Target, an 8-oxo-dGTP diphosphatase from Cardiobacteriaceae: MSQPLSVAAGILMNAQQEVLIAERPQGKAYAGYWEFPGGKIETGESAVDALVREFQEELGIDTAEEHWQVFYCGSRAQEVNLTFLLAQTNLRYSPKGLENQRWKWVSIAELSRYQFPEPNTQMLKKLQEKFLIEKDAL

Starting design, a 77-residue minibinder: QRAYVRMGGDGNGEFFVEVIIEAPDLREKRRQARRYRRLGFRVEIQPDFVNAEIPARNNRHAELMKEVLERYVRRQQ

Structure prediction before any mutation:
């Protein structure tokens, strides 16, 4: 128990290697900024508990049956621990923008077309390195 | 010269399918915009691409439209 603020974010990937991203709520002034669903890990929650709750609250989908695994951990300014969890799903979801946000399924190959908050940068590199089919063998 | 097809939705419970078409100049962007407008899309021209969007009735309709459009886009490449 060393960090006062822990944040979990979820990379929900479908069989087509698309991930679910959402436009920042009330963030039309930051047009072009997108994020992976998530939020603060509350007292008594695991990171997975927080993600399941946040996906339900933000997008109206129940991800409790997914096999969430830690994908990337980072810290910012020694005050925030940011944990990205990954689940690869075969379930069909019908998200709803319950916080008045747009959401999209976006292929991993297209993620560089979107602006994400700076703390996402190293996670996105790792995600693309792991899952992009086009390799440097050529 | 690449195009991408996505599906998504908004805060009003509406679903959509979106096609992003990379185009380096205005002539090509206008050509693509005419093409997708004829197909019923709402089209916006951006500096480096054309964005074409069409509503879907529900999630399954969006999935079907995405599959169809992916084949269409592949043929154009």
């Amino acid at each position: 128990m060393s960090q006062p603020l822990s944040v979990a974010a979820g990379i929900l990937m479908n069989a087509q290697q698309e991930v679910l991203i959402a436009e920042r709520p009330q963030g039309k002034a930051y047009a072009g900024y997108w994020e992976f669903p998530g939020g603060k890990i509350e007292t008594g929650e695991s990171a997975v508990d927080a993600l399941v709750r946040e996906f339900q609250e933000e997008l109206g989908i129940d991800t409790a049956e997914e096999h969430w695994q830690v994908f990337y951990c980072g810290s910012r300014a020694q005050e925030v621990n940011l944990t990205f969890l990954l689940a690869q799903t075969n379930l069909r979801y019908s998200p709803k923008g319950l916080e008045n946000q747009r959401w999209k399924w976006v292929s991993i190959a297209e993620l560089s077309r979107y602006q994400f908050p700076e703390p996402n940068t190293q996670m996105l590199k790792k995600l693309q390195e792991k899952f992009l089919i086009e390799k440097d063998a050529l | 010269q690449r195009a991408y097809v996505r599906m998504g939705g908004d805060g009003n419970g509406e679903f959509f399918v979106e096609v992003i078409i990379e185009a380096p100049d205005l002539r090509e962007k206008r050509r693509q915009a005419r093409r997708y407008r004829r197909l019923g899309f709402r089209v916006e021209i951006q500096p480096d691409f054309v964005n074409a969007e069409i509503p879907a009735r529900n999630n399954r309709h969006a999935e079907l439209m995405k599959e169809v459009l992916e084949r269409y886009v592949r043929r154009q490449q």

The site centers on the target's W103–V106 strand, with the R92–R102 loop on one side and helical E110 and R113 on the other. The binder's first strand pairs with it, backbone to backbone, while the second strand and second helix add side-chain contacts. None of these binders has been made or assayed, so every structure and binding effect below is a prediction.

The first mutant is Y4V/M7L/G11P/F15I, and predicted affinity falls sharply. In the starting design, Y4 rests against target E110, F15 rests against target W103, and M7 and G11 make backbone hydrogen bonds to target W105 and Q101. The mutant cannot be placed reliably on the target, so there are no new contacts to read, and any of the four mutations could be responsible.

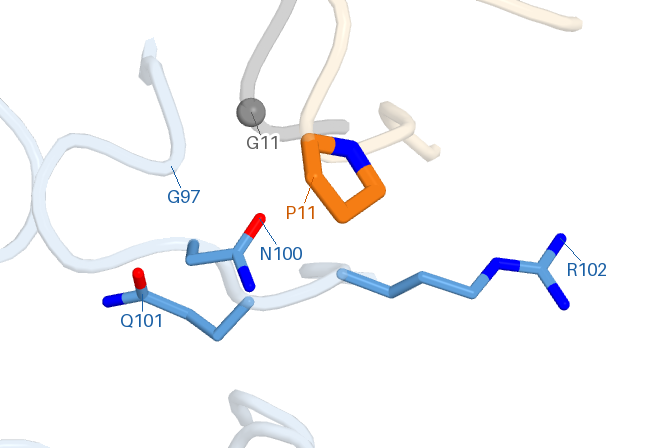
G11P near target G97, N100, Q101 and R102, with the old side chain in gray, the new one in orange and target residues in blue. Throughout, dashed lines are the polar contacts of just the one model drawn; the text follows the consensus of the predictions, so the two can differ.

With M7L/G9A, the predicted effect is strongly negative. Both positions lie in the first strand, where M7 pairs with target W105 and G9 with target W103, and the mutant has no dependable binding mode. Even alanine's methyl group might crowd a spot that fits glycine, but M7L is shared with the previous mutant and is also a suspect.

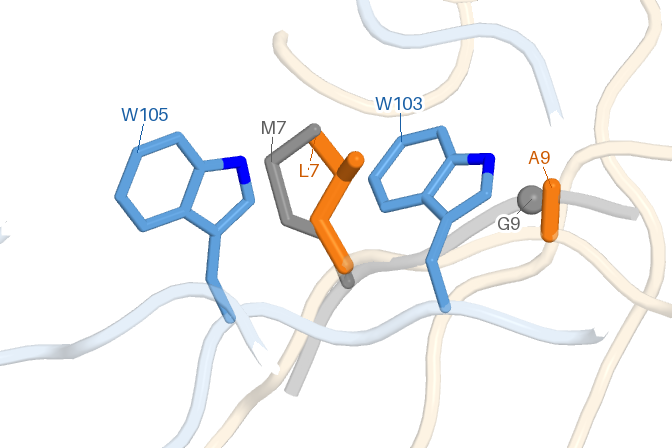
M7L and G9A beside target W103 and W105.

G11P on its own leaves predicted affinity about level. The loop glycine's backbone bond to target Q101 gives way to proline resting against target N100, Q101 and R102, and binder D10 picks up a salt bridge to R102. The gains and the loss plausibly cancel, so this mutation alone does not explain the first mutant. The starting design remains the current lead.

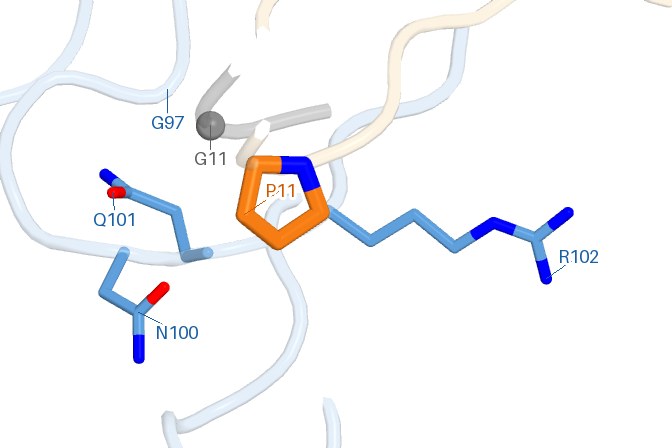
G11P with target G97, N100, Q101 and R102.

For G11Y, predicted affinity decreases. The backbone bond to target Q101 again disappears, while tyrosine hydrogen-bonds to target E23 and leans on Q101 and R102. Binder D10 gains the same salt bridge as before. These contacts look reasonable and do not explain the drop, a reminder that adding contacts need not improve a design.

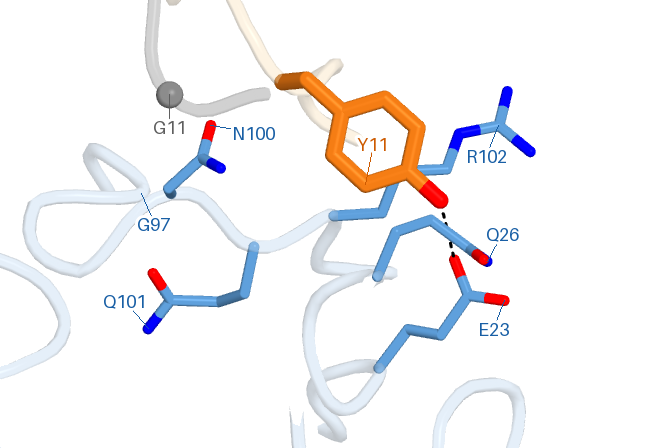
G11Y among target E23, Q26, G97 and N100–R102.

M7V/E22K has a negative predicted effect. M7 pairs with target W105, and E22, in the binder's second strand, forms a salt bridge with target R113. The mutant's position on the target is uncertain. Lysine would put a positive charge opposite that arginine, which is a sensible explanation, though the valine's share is unknown.

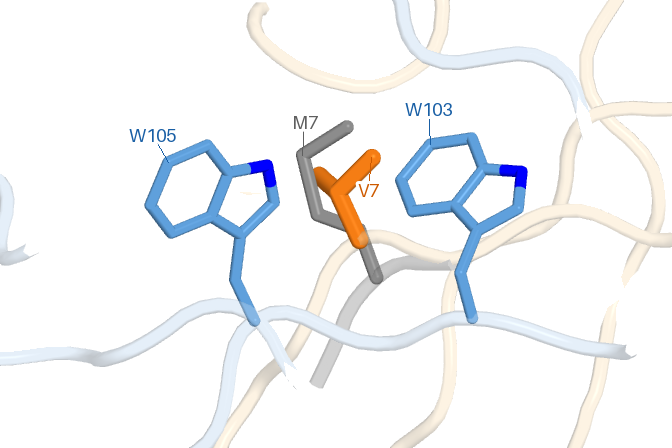
M7V next to target W103 and W105.

On making Y4H/E18G, predicted affinity falls. The mutations replace the ring that lies against target E110 and remove the binder carboxylate that bridges to target K104, and no trustworthy complex emerges. Glycine is also a poor strand former, so E18G could cost both a charge pair and some sheet stability, although it is not tried alone.

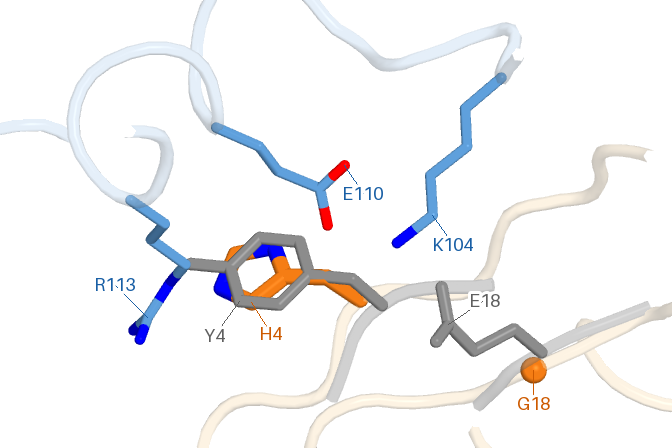
Y4H and E18G with target K104, E110 and R113.

With M7I/N59L, predicted affinity increases. Isoleucine keeps the backbone bond to target W105, and its branched side chain is well suited to a strand. In the second helix, N59 had hydrogen-bonded to the backbone of target Y93 and touched S94; leucine gives up that bond and nestles against target R92 and S94. Binder R6 also comes into contact with target V106. A firmer strand, better nonpolar packing or both could account for the gain. This mutant becomes the current lead.

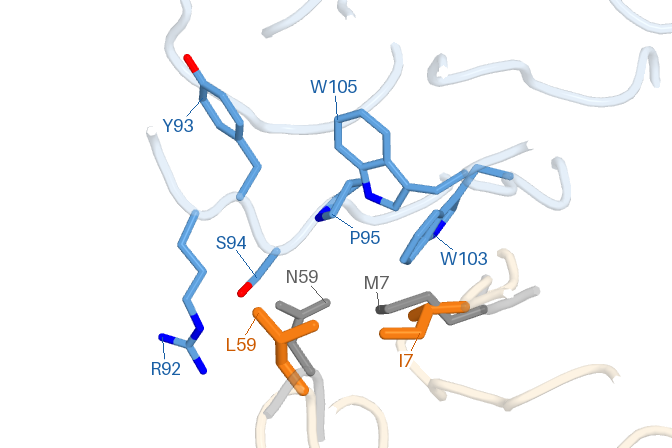
N59L and M7I with target R92–P95, W103 and W105.

The predicted effect of G11R/L59Y is negative. Tyrosine leaves leucine's contact with target R92, spreads over Y93, S94, P95 and W103, and hydrogen-bonds to W105 and the Y93 backbone. Arginine, replacing the glycine that bonded to target Q101, bridges to target E23 and lies along Q26 and N100–R102, bringing its charge close to that of R102. Binder D10 also loses a backbone bond to target G97. Repulsion and disturbed backbone pairing may outweigh the added packing, but the two mutations cannot be separated.

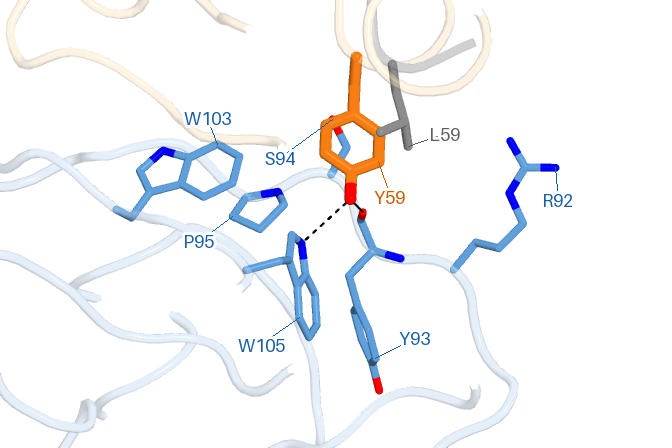
L59Y with target R92–P95, W103 and W105.

R6V comes next, and predicted affinity rises sharply. This first-strand arginine looks useful: it forms a salt bridge with target E110, hydrogen-bonds to Y114 and touches V106 and Y114. However, it also sits close to the positive charges of target K104 and R113. Valine simply rests against K104. Elsewhere, binder Y4 gains contact with target R113, and binder G11 loses its backbone bond to Q101. The likely reading is that a long cation in this positive neighborhood costs more than its bonds repay. As a single mutation, R6V gets the credit, and it joins the current lead.

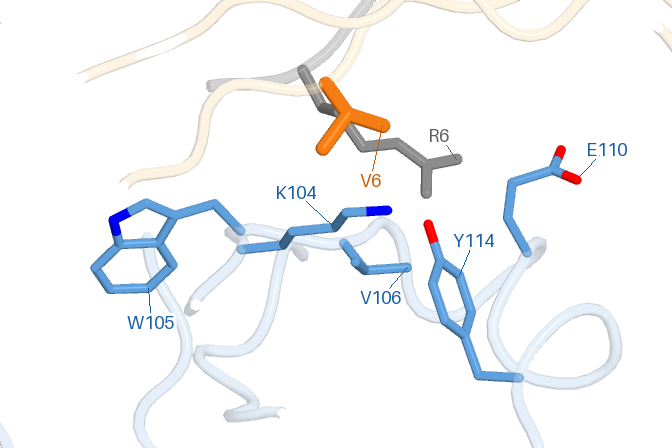
R6V with target K104, W105, V106, E110 and Y114.

For Y4A/E22D/P24S/E67A, the predicted effect is positive. Alanine still touches target E110 but drops tyrosine's contact with R113. Aspartate keeps the salt bridge to R113 without lying against it as glutamate did. Binder positions 24 and 67 have no consistent contact with the target before or after. Shorter side chains may fit more easily against the target's helix, but the contacts offer no clear explanation and no single mutation can be credited. All four are carried into the current lead.

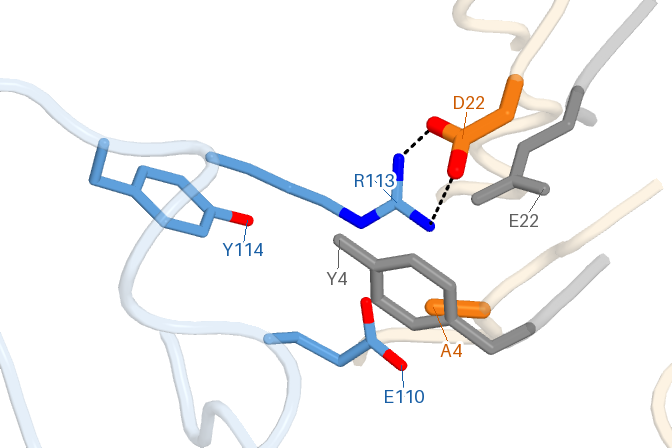
Y4A and E22D facing target E110, R113 and Y114.

R2K/D10Q/F15Y/R42D leaves predicted affinity essentially unchanged. Lysine loses R2's hydrogen bond to the target A109 backbone and its salt bridge to E110, but also escapes the like charge of R113. Glutamine swaps D10's backbone bond with target G97 for a bond to the N100 backbone and contact with R102, while binder G11 takes over the G97 pairing. Tyrosine sits against target W103 as phenylalanine did. R42D removes a positive charge near target R102 without forming a bridge, and binder L59 slips off target R92. These may be offsetting changes, and none is kept.

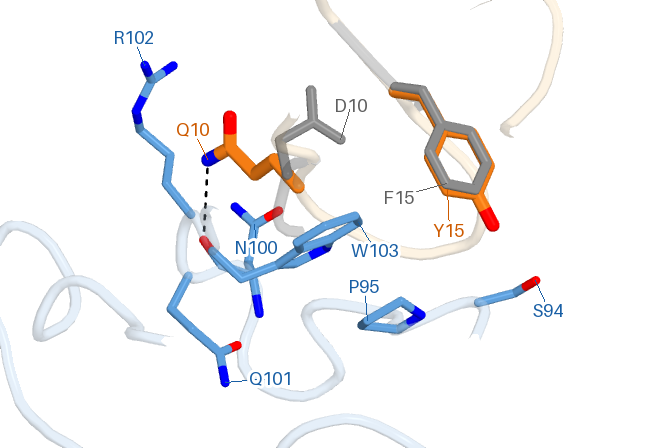
D10Q and F15Y with target S94, P95 and N100–W103.

With A3Y/G9F/E18R/D22E, predicted affinity decreases steeply. In the current lead, A3 only grazes target R113, G9 pairs with target W103, and binder E18 and D22 bridge to target K104 and R113. The mutant has no credible placement. Two hazards stand out on chemical grounds: a large ring where glycine lies close to the target, and an arginine facing K104 where an acid used to be.

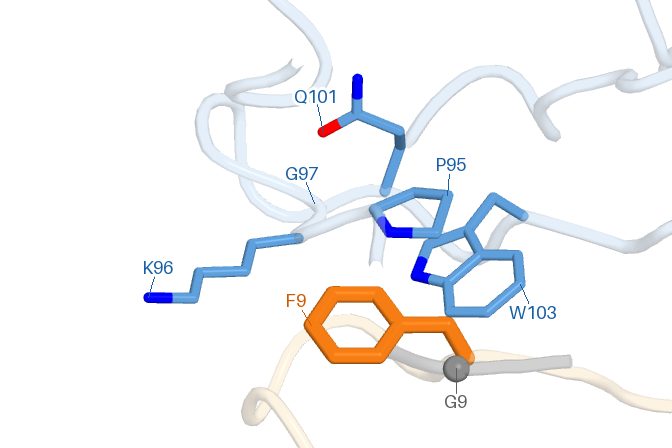
G9F, laid onto the current lead's pose, with target P95, K96, G97, Q101 and W103.

Predicted affinity falls with I7T/E53L. Threonine preserves the backbone bond to target W105, though it is more polar than isoleucine. In the fourth strand, leucine cannot replace E53's salt bridge to target R102 and hardly reaches that residue. Binder F16 also loses contact with R102, binder R42 is no longer near it, and L59 comes off target R92. One inference is that E53 helps hold R102 against the binder, though the threonine may contribute to the loss.

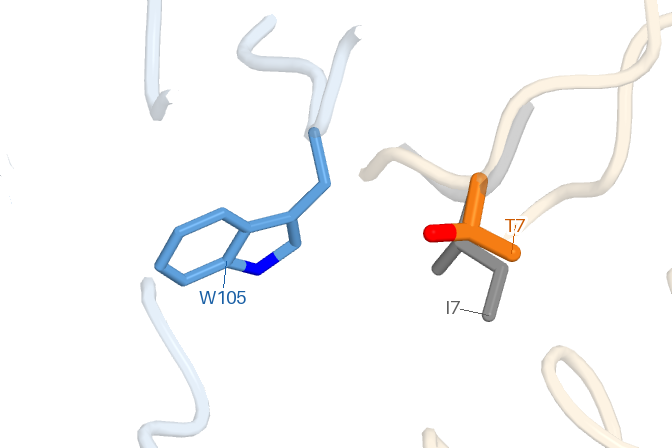
I7T beside target W105.

F16M/E63P produces a large decrease in predicted affinity. The second-strand ring of F16 lies against target R102 and K104, whose long side chains offer nonpolar surface beneath their charged tips, and E63 bridges to target R92. Neither replacement keeps a lasting contact, and the easing of the like-charge approach between binder R42 and target R102 does not compensate. Proline may also distort the binder's second helix. Either mutation could do substantial damage.

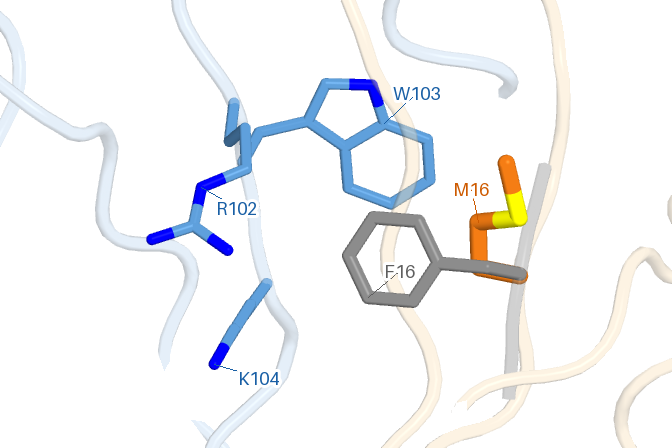
F16M with target R102, W103 and K104.

For D22E/K66A, the predicted effect is negative. Glutamate retains the salt bridge to target R113 and lies against it once more, while alanine removes the bridge between the binder's second helix and target E18. That lost charge pair is the more obvious cause. Still, the reverse mutation at position 22 was part of an earlier gain, so a preference for aspartate is possible too.

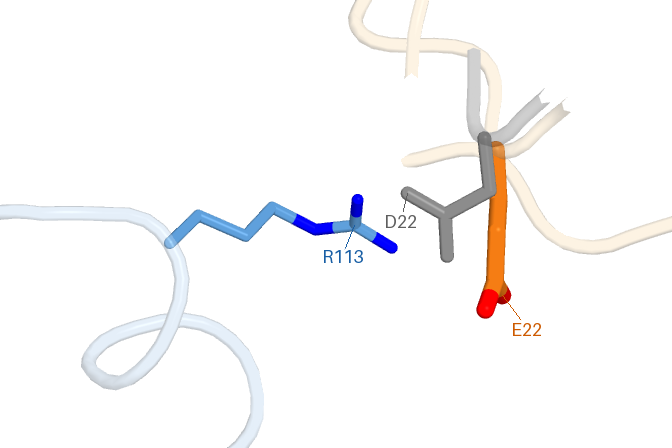
D22E opposite target R113.

V6D makes little difference to predicted affinity. Aspartate gives up valine's contact with target K104 and sits near the like charge of target E18, yet the design tolerates it. This suggests that the earlier gain from R6V owed more to removing arginine than to valine's own packing. The current lead keeps valine.

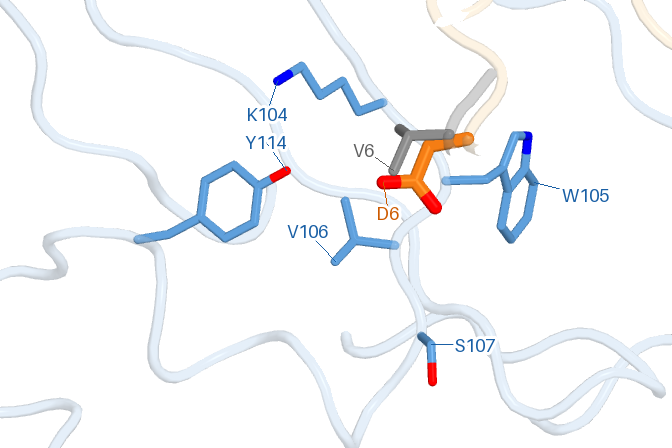
V6D with target K104–S107 and Y114.

With V6K/G9I/F15I/Q46H, predicted affinity falls a long way. V6 had touched target K104, G9 and F15 had both engaged target W103, and Q46, in a binder loop, had no regular contact. The resulting complex is too uncertain to interpret. The mutant returns a positive charge to position 6, adds bulk at position 9 and removes the ring at position 15, any of which could plausibly upset the interface.

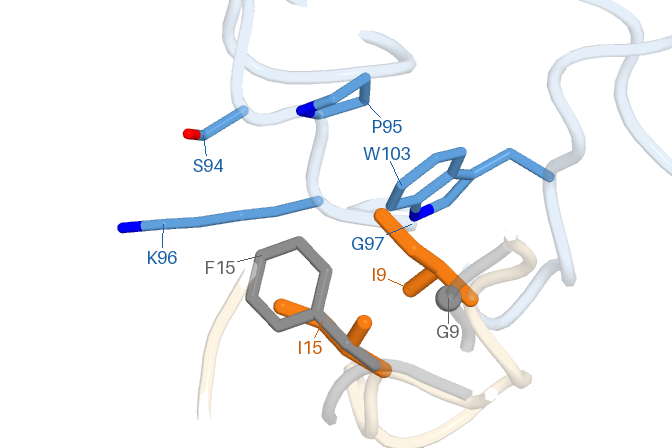
G9I and F15I, laid onto the current lead's pose, with target S94–G97 and W103.

R2L/I7K/G11R/L59V has a strongly negative predicted effect. Leucine loses R2's bonds to target A109 and E110. Lysine keeps the backbone pairing with target W105 and lies against that residue. Arginine touches target N100, where G11 only brushed the loop, and valine keeps L59's contact with target R92 but not S94. The binder also shifts on the target, so the loss may reflect a poorer overall fit more than any one contact.

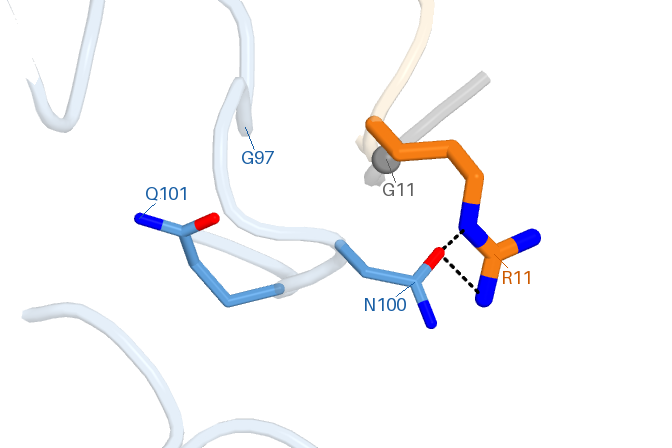
G11R with target G97, N100 and Q101.

For R2W/G9E/F15V/L59M, predicted affinity decreases markedly. Tryptophan keeps none of R2's contacts, and valine loses F15's contact with target W103. Methionine touches target S94 and W103 in place of R92 and S94. Glutamate retains the backbone pairing with W103, adds a further hydrogen bond and packing there, and bonds to the target G97 backbone. Meanwhile binder D10 loses its own bond to G97, and binder F16 and R42 are no longer next to target R102. A side chain can evidently be accommodated at position 9 in the model, but perhaps at its neighbors' expense.

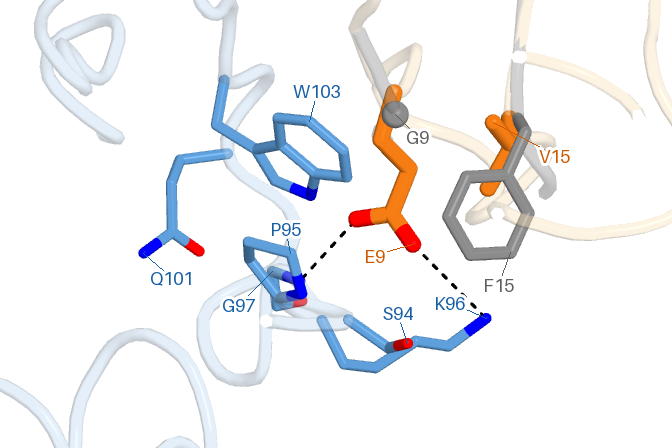
G9E and F15V with target S94–G97, Q101 and W103.

The best design overall is therefore the starting sequence plus Y4A/R6V/M7I/E22D/P24S/N59L/E67A, with a confidently modelled interface and much higher predicted affinity than the start.

Its sequence: QRAAVVIGGDGNGEFFVEVIIDASDLREKRRQARRYRRLGFRVEIQPDFVNAEIPARNLRHAELMKAVLERYVRRQQ

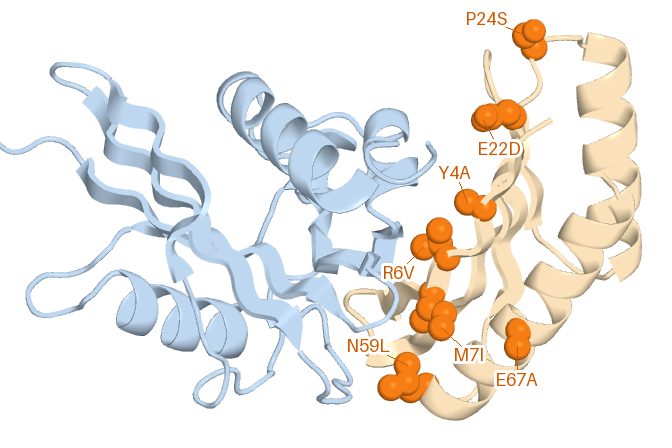
The whole final complex, with the target in pale blue, the binder in pale orange and side chains that differ from the start as orange spheres.

For this target, the predictions favor a binder strand that pairs through positions 7, 9 and 10 with target W105, W103 and G97. Isoleucine suits position 7, and glycine is the safest choice at 9, where every replacement comes with a large predicted loss, though always alongside other mutations. The clearest lesson is to keep arginine, and probably lysine, out of position 6, near target K104 and R113; valine or aspartate serves there. At position 11, glycine and proline fare about equally, and larger side chains bring no benefit.

Around that strand, the predictions favor aromatic rings at 15, against target W103, and at 16, against target R102 and K104, with leucine at 59 against R92 and S94. Alanine suffices at position 4, and the best design keeps R2 facing target E110. The surrounding charges should complement the target's: acids at binder 18, 22, 53 and 63 for target K104, R113, R102 and R92, and lysine at 66 for target E18. Most of these preferences rest on combined mutations and are less certain individually, but the pattern argues against removing or reversing those charges, putting proline in the second helix, or adding bulk merely to make more contacts.